Client: One arginine on the helical face of my target hydrogen-bonds to the backbone of my nanobody's CDR1. The target is a tetratricopeptide repeat protein 21A/21B N-terminal ARM repeat domain-containing protein from Ixodes ricinus.

Target sequence: MPEALFGKAKCFECSSELTKALEVINQAVVLYSGFVPALLEEMKIHLAMSDWDQMLDSCNRALSQDANCIEALVHIVLHLVCKNGDYKEGSDRLSELLLNLGKS

Starting nanobody: QVQLVESGGGLVQPGGSLRLSCAASGSIVMFRSIGWYRQAPGEQRESVASMRTLGKANYADSVKGRFTISRDNAKNTVALQMNSLKPEDTAVYYCHAESRRSGRSYDYWGQGTQVTVSS

Computed backbone of the complex, before any changes:
Amino acid sequence: MPEALFGKAKCFECSSELTKALEVINQAVVLYSGFVPALLEEMKIHLAMSDWDQMLDSCNRALSQDANCIEALVHIVLHLVCKNGDYKEGSDRLSELLLNLGKS
Amino acid sequence: QVQLVESGGGLVQPGGSLRLSCAASGSIVMFRSIGWYRQAPGEQRESVASMRTLGKANYADSVKGRFTISRDNAKNTVALQMNSLKPEDTAVYYCHAESRRSGRSYDYWGQGTQVTVSS
Repeated sequence: MPEALFGKAKCFECSSELTKALEVINQAVVLYSGFVPALLEEMKIHLAMSDWDQMLDSCNRALSQDANCIEALVHIVLHLVCKNGDYKEGSDRLSELLLNLGKS
Repeated sequence: QVQLVESGGGLVQPGGSLRLSCAASGSIVMFRSIGWYRQAPGEQRESVASMRTLGKANYADSVKGRFTISRDNAKNTVALQMNSLKPEDTAVYYCHAESRRSGRSYDYWGQGTQVTVSS
């Protein structure tokens, strides 16, 4: 059951047991490969572990399922700013994101 | 180092269609923009189509309605669907990406793929 695996991963995250959280969420991602919430949780766990490359892989997979996935787009901005130090590009990306939200 | 590899070029009759593909060695969502340029013999390289990670695609006026750019973020590929091809579309087509690093803009180019539209 995807909700059970998701809930278990969240419990490990709350306990700061990130390796265990990742093991559980990876089971959900393997079983339900297009399930965006699990991909986003995996992304957040990788960020918490400072695994920037793995975080970006989860972002790419989430964006392949939903090209307008706001949370994934925000994590790309975090990568640009916090990992790469590309402050102007990160700011431009964030401004673009806010503009697209305003169009609705 | 960023690598861009084009494929899908060839010879086609007027009115025909081709689909170009560009494979990137890194995550294309990290580029400021990615797209296609073309260069005919004796001409300057010109933008054909481009897109950012979020937002609308941009097209040269000469190709609007005939060409469609699309992307696959998981596979790190960008495609150009070219319909209703004309002899004036004959050119070498280049995949192009732009990134910004440390306040500087960087351009990356593929090797190009030949498209020839002829009777």

Consultant: That is the target's R93, with both chains numbered sequentially rather than by an antibody scheme. Every structure and outcome here is computed, not measured. Substitutions are always in the nanobody, and the partners we name for them belong to the target.

Client: What about S27D with L54I? S27, in CDR1, rests on L56 and hydrogen-bonds to N60, while L54, in CDR2, lies against L73, L97 and N100.

Consultant: The pair is expected to hurt, and its placement is uncertain. A charge beside greasy L56 or altered branching at 54 could be responsible.

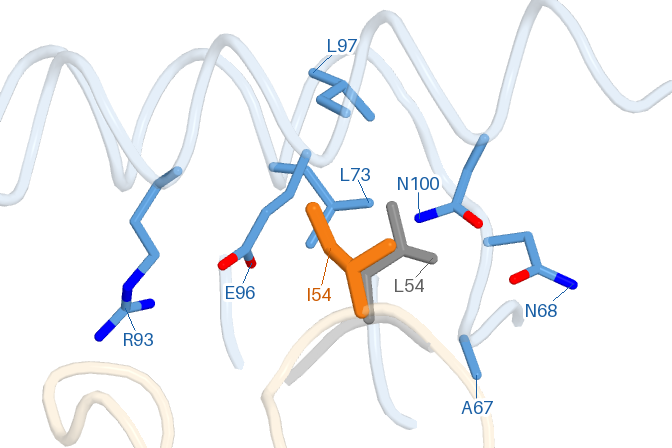
L54I beside target L73, L97 and N100, with the old side chain gray, the new one orange and target residues blue. Only one of the repeated predictions is pictured each time, with dashes for its possible hydrogen bonds; the text goes by what most predictions agree on, which may be fewer bonds.

Client: And F31G, R32Q, L54Y and R100Q? F31's backbone bonds to R93, R32 forms salt bridges with E89 and D92, L54 covers the L73 patch, and CDR3's R100 pairs with D92.

Consultant: The modelled interface deteriorates sharply, leaving no dependable pose. Removing positive charge opposite acidic residues may contribute, as may a floppier CDR1.

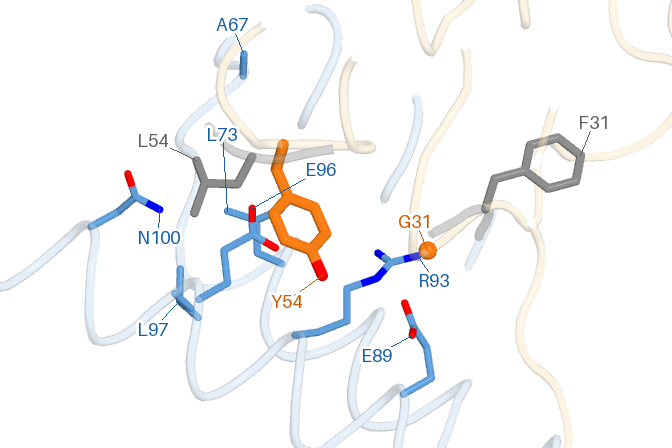
L54Y and F31G laid onto the earlier pose, near target L73, R93 and L97.

Client: What if F31Y comes with R100L? The old residues meet R93 and D92 respectively.

Consultant: This is a better predicted binder and becomes the working design. Y31 keeps the backbone bond, while L100 trades the salt bridge for contact with K88 and E89, perhaps along their hydrocarbon stems. Neither substitution can take sole credit.

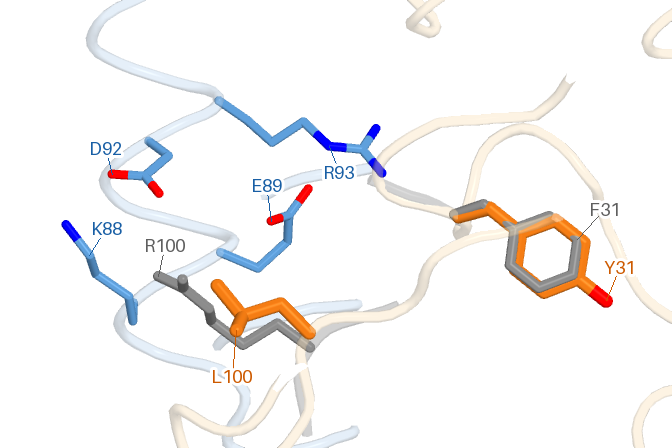
R100L and F31Y with target K88, E89, D92 and R93.

Client: From there, S27T and R52G? S27 meets L56 and N60, and CDR2's R52 pairs with E96.

Consultant: These are expected to hurt badly, with no reliable placement. Glycine cannot form the salt bridge, and threonine's methyl might crowd position 27.

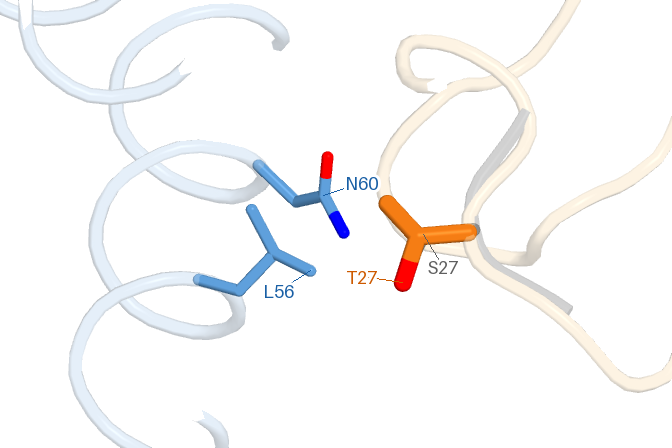
S27T beside target L56 and N60.

Client: How about V29A and Y31F? V29 leans on I76, and both backbones bond to R93.

Consultant: That gives a much poorer predicted binder whose position is unresolved. The starting design accommodates F31, so I suspect alanine's reduced reach toward I76, though the two are not separated here.

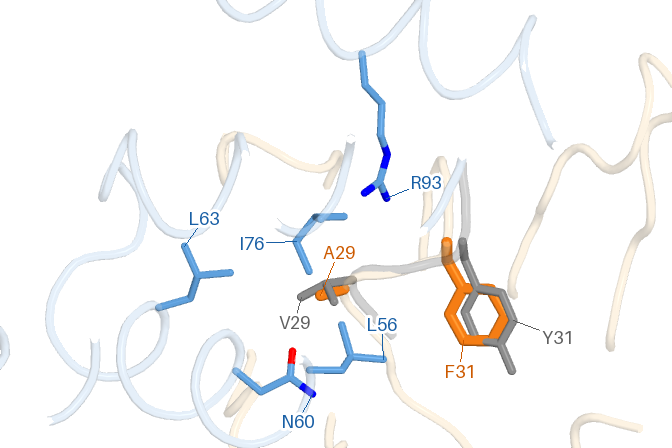
V29A and Y31F near target N60, I76 and R93.

Client: Suppose we combine V29T, M30L, S99L and L100R. V29 meets I76, M30 sits against L56, H79 and L80, S99 has no steady partner, and L100 touches K88 and E89.

Consultant: The modelled interface improves greatly, and all four enter the working design. T29 keeps I76 and adds a hydrogen bond to N60, plausibly because threonine offers a hydroxyl on a valine-like shape. L30 retains methionine's partners, and both backbones still hold R93. R100 regains D92, despite nearby positive K88. L99 has no steady partner either, so contacts explain no role for it. The gain belongs to the set.

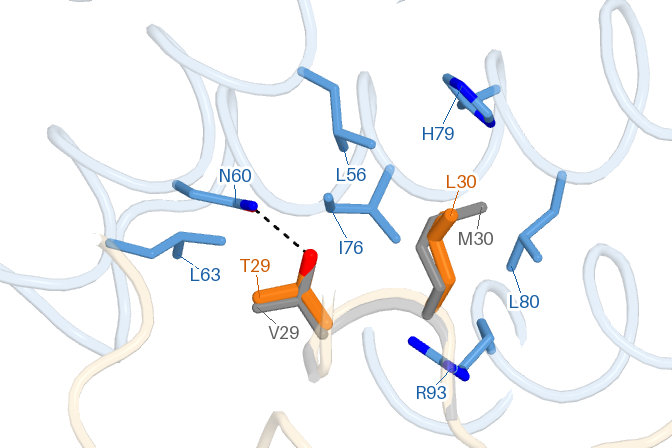
M30L and V29T among target L56, N60, I76, H79, L80 and R93.

Client: Then L30F, Y31E, R52T and L54D? L30 occupies the L56 and L80 patch, Y31 holds R93, R52 pairs with E96, and L54 touches L73, E96, L97 and N100.

Consultant: They are expected to hurt severely, and no trustworthy pose emerges. Acidic E96 would lose its positive partner and gain a negative neighbour, one plausible cause among several.

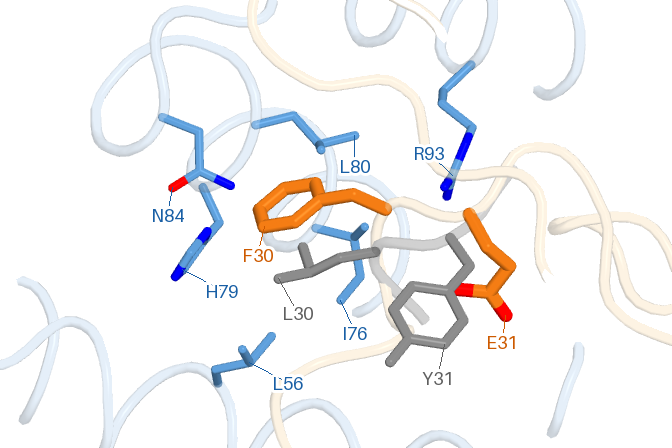
L30F and Y31E laid onto the earlier pose, near target L56, L80 and R93.

Client: What of L30N and R100L? L30 meets L56, H79 and L80, while R100 meets E89 and D92.

Consultant: The modelled interface deteriorates greatly and cannot be placed with confidence. Leucine at 100 appears in an earlier working design, so the likelier problem is polar asparagine on a largely hydrophobic patch.

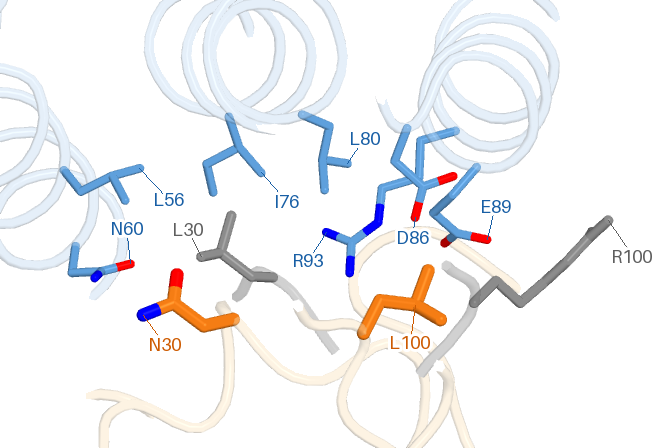
L30N and R100L near target L56, L80, E89 and R93.

Client: And L30Y, R52E, L54S and R100L? These replace both leucines on the hydrophobic patches and the arginines paired with E96 and D92.

Consultant: It is a far poorer predicted binder, in a different pose. Y30 keeps leucine's patch and hydrogen-bonds to H79 and N84, but loses the backbone bond to R93. S54 and E52 move beside D57, a like charge for E52, and L100 lands on N60, L63 and S64. Reversing the charge opposite E96 may encourage the shift.

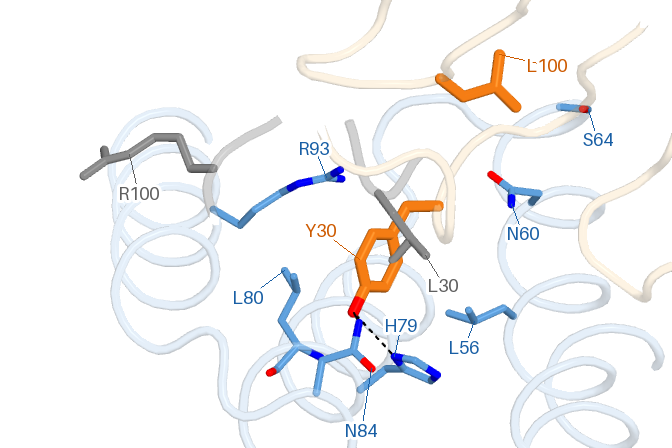
L30Y and R100L with target L56, N60, S64, H79 and N84.

Client: What happens with L30G, Y31K, R52K and R101S? L30 covers L56 and L80, Y31 bonds to R93, R52 pairs with E96, and CDR3's R101 grazes D86.

Consultant: Expect them to hurt considerably; the prediction settles on no clear arrangement. Glycine would leave the hydrophobic patch bare, and K31 brings positive charge near R93.

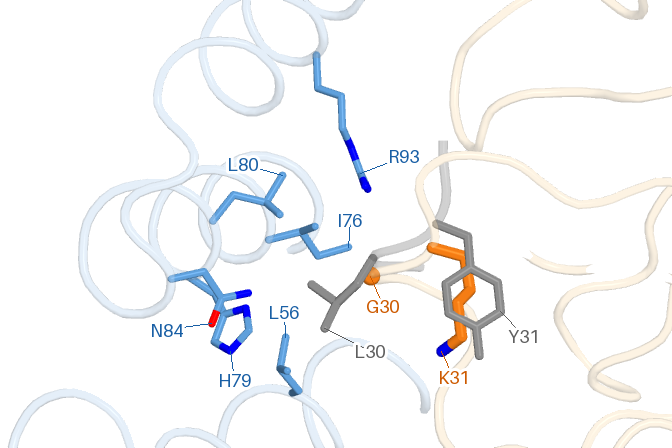
L30G and Y31K near target L56, H79, L80 and R93.

Client: Take S27G with R52K, where the old partners are L56 and N60 for serine and E96 for arginine.

Consultant: The modelled interface deteriorates. G27 and K52 only brush those partners. R32 loses its close fit against E89 and pairs with E96, near the like charge of R93. Serine's hydroxyl and arginine's reach may both matter, since keeping the charge at 52 does not preserve its salt bridge.

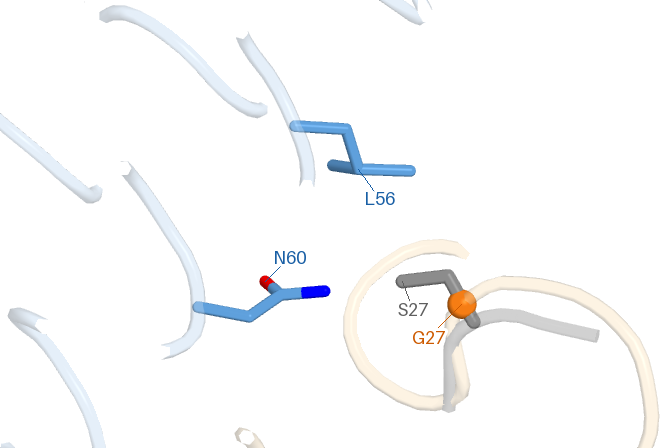
S27G beside target L56 and N60.

Client: How do S27M, T53L, R100K and R101N fare? S27 bonds to N60, CDR2's T53 skims A67, L73 and R93, R100 pairs with D92, and R101 skims D86.

Consultant: They make a much poorer predicted binder, with no convincing pose. Methionine cannot reproduce serine's hydroxyl bond, but the cause remains open.

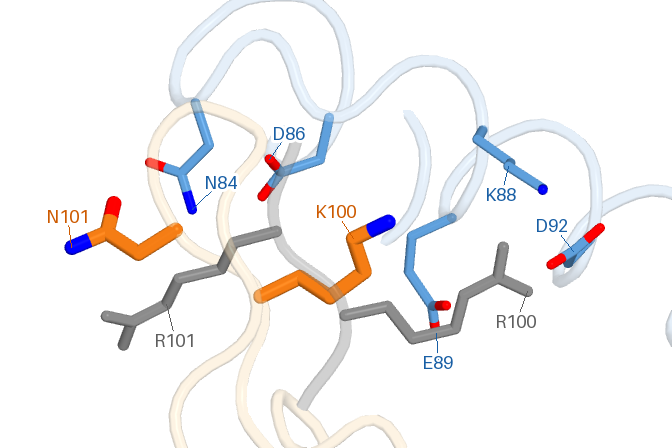
R100K and R101N near target D86, K88, E89 and D92.

Client: And L30M with R32Y? L30 lies against L56, H79 and L80, and R32 forms a salt bridge with E89.

Consultant: This is expected to hurt. M30 keeps the same contacts, whereas Y32 only grazes E89 and R93. T29 also slips off I76, and L54 off L73. The missing salt bridge seems the likelier cause, perhaps loosening the wider fit.

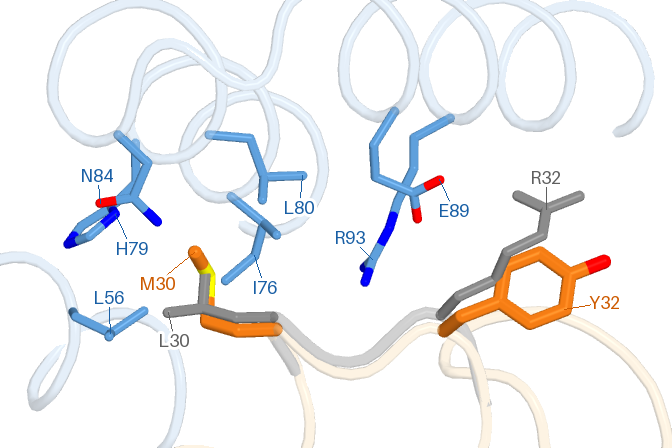
L30M and R32Y with target L56, H79, L80, E89 and R93.

Client: What if T29A and L54Y accompany L30M and R32Y? T29 meets N60 and I76, L54 meets L73 and L97, and L30 and R32 contact the L80 patch and E89.

Consultant: Against the working design, the modelled interface deteriorates drastically and the pose is in doubt. Beyond the lost salt bridge, alanine removes the hydroxyl for N60, and tyrosine may be too bulky at 54.

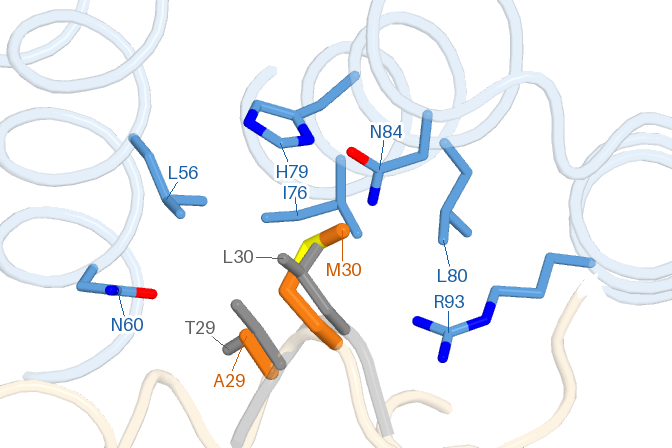
L30M and T29A near target L56, N60, I76 and L80.

Client: What about R52Y and L54D in CDR2? R52 pairs with E96, and L54 touches it along with L73, L97 and N100.

Consultant: That is a far poorer predicted binder, lacking a credible placement. An aspartate among leucines and beside a glutamate probably suits neither, and tyrosine supplies no countercharge.

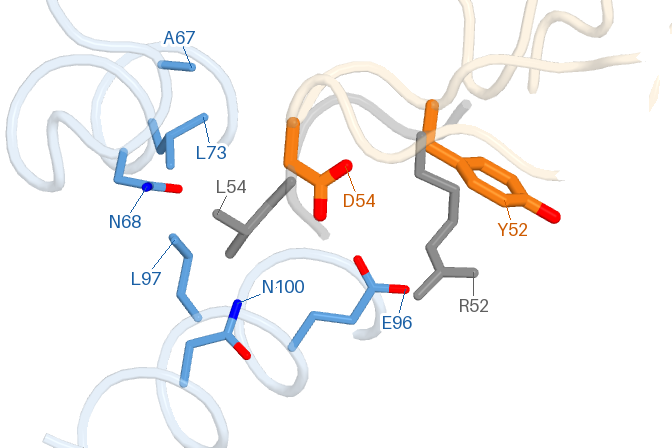
L54D and R52Y near target L73, E96, L97 and N100.

Client: Consider L30Y, Y31W, R100Y and R101F. The old residues meet the L80 patch, R93, D92 and, faintly, D86.

Consultant: These aromatics are expected to hurt greatly, and the arrangement is uncertain. They may crowd CDR1 while stripping positive charge from CDR3, which faces acidic residues.

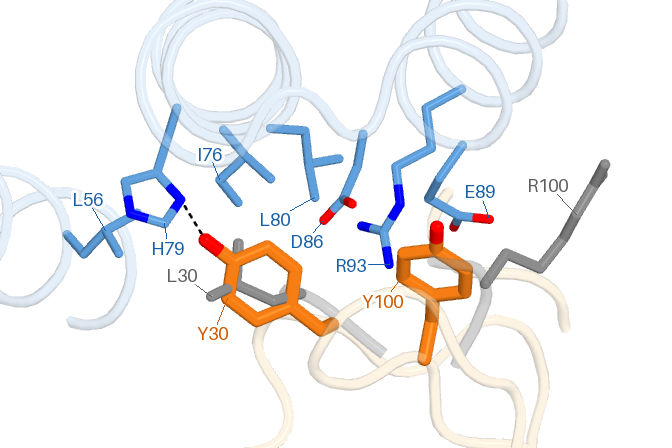
L30Y and R100Y near target L56, L80, D86 and E89.

Client: And S27G with Y31R? S27 hydrogen-bonds to N60, and Y31's backbone to R93.

Consultant: The modelled interface deteriorates steeply, without a firm pose. Glycine gives up the hydroxyl, and R31 might repel R93 or change the loop's shape.

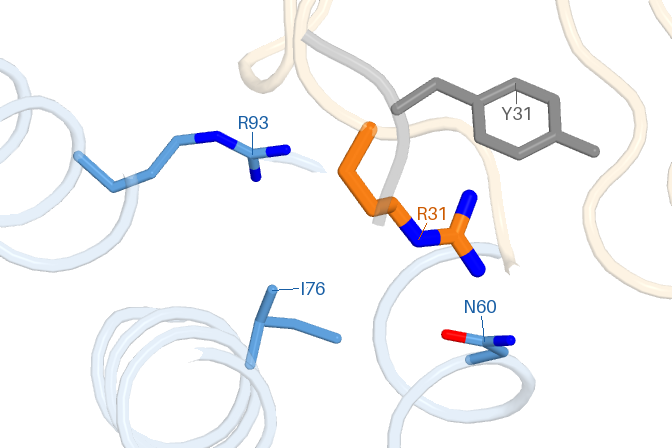
Y31R laid onto the earlier pose, near target N60, I76 and R93.

Client: What of S27W, T29Y, R32Y and R52K? S27 and T29 bond to N60, while R32 and R52 pair with E89 and E96.

Consultant: The result is a much poorer predicted binder that cannot be positioned reliably. Large rings probably fit badly where small residues approach N60, and the salt bridges are put at risk too.

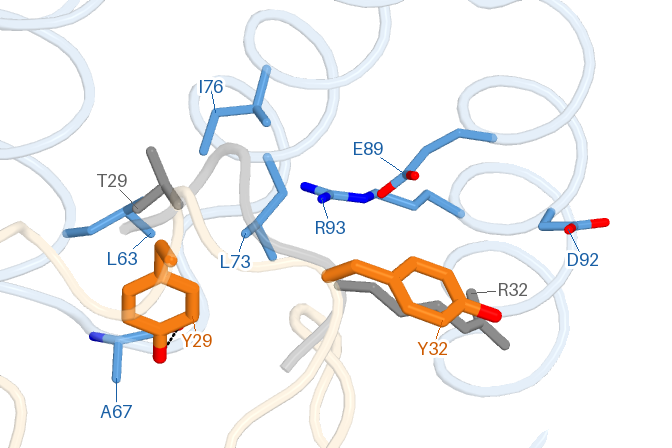
T29Y and R32Y near target L63, I76, E89 and R93.

Client: Which design comes out best overall?

Consultant: The working design carrying V29T, M30L, F31Y and S99L, with R100 restored. It is a far better predicted binder than the start, with a confidently modelled interface. Its framework also takes part: D72 hydrogen-bonds to the target's S64, N73 rests against N60 and L63, and A74 against R61.

Final sequence: QVQLVESGGGLVQPGGSLRLSCAASGSITLYRSIGWYRQAPGEQRESVASMRTLGKANYADSVKGRFTISRDNAKNTVALQMNSLKPEDTAVYYCHAELRRSGRSYDYWGQGTQVTVSS

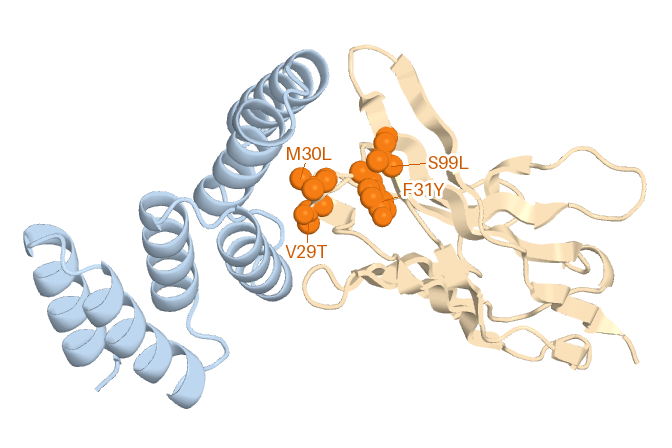
The final complex, with the target pale blue, the binder pale orange and side chains that differ from the start as orange spheres.

Client: So what does this target want from a binder?

Consultant: The predictions favor a CDR1 whose backbone at 29 to 31 holds the target's R93. They favor small hydroxyl residues, S27 and T29, toward N60, leucine or methionine at 30 against L56, H79 and L80, and tyrosine or phenylalanine at 31. L54 suits the L73 and L97 patch. Arginines at 32 and 52 answer E89 and E96, while R100 pairs with D92, though leucine can serve there.

Because substitutions come in groups, these preferences are inferences. The predictions argue against polar residues or glycine on the hydrophobic patches, bulky rings at 27, 29, 30 or 54, charges at 31, and giving up the arginines at 32 and 52.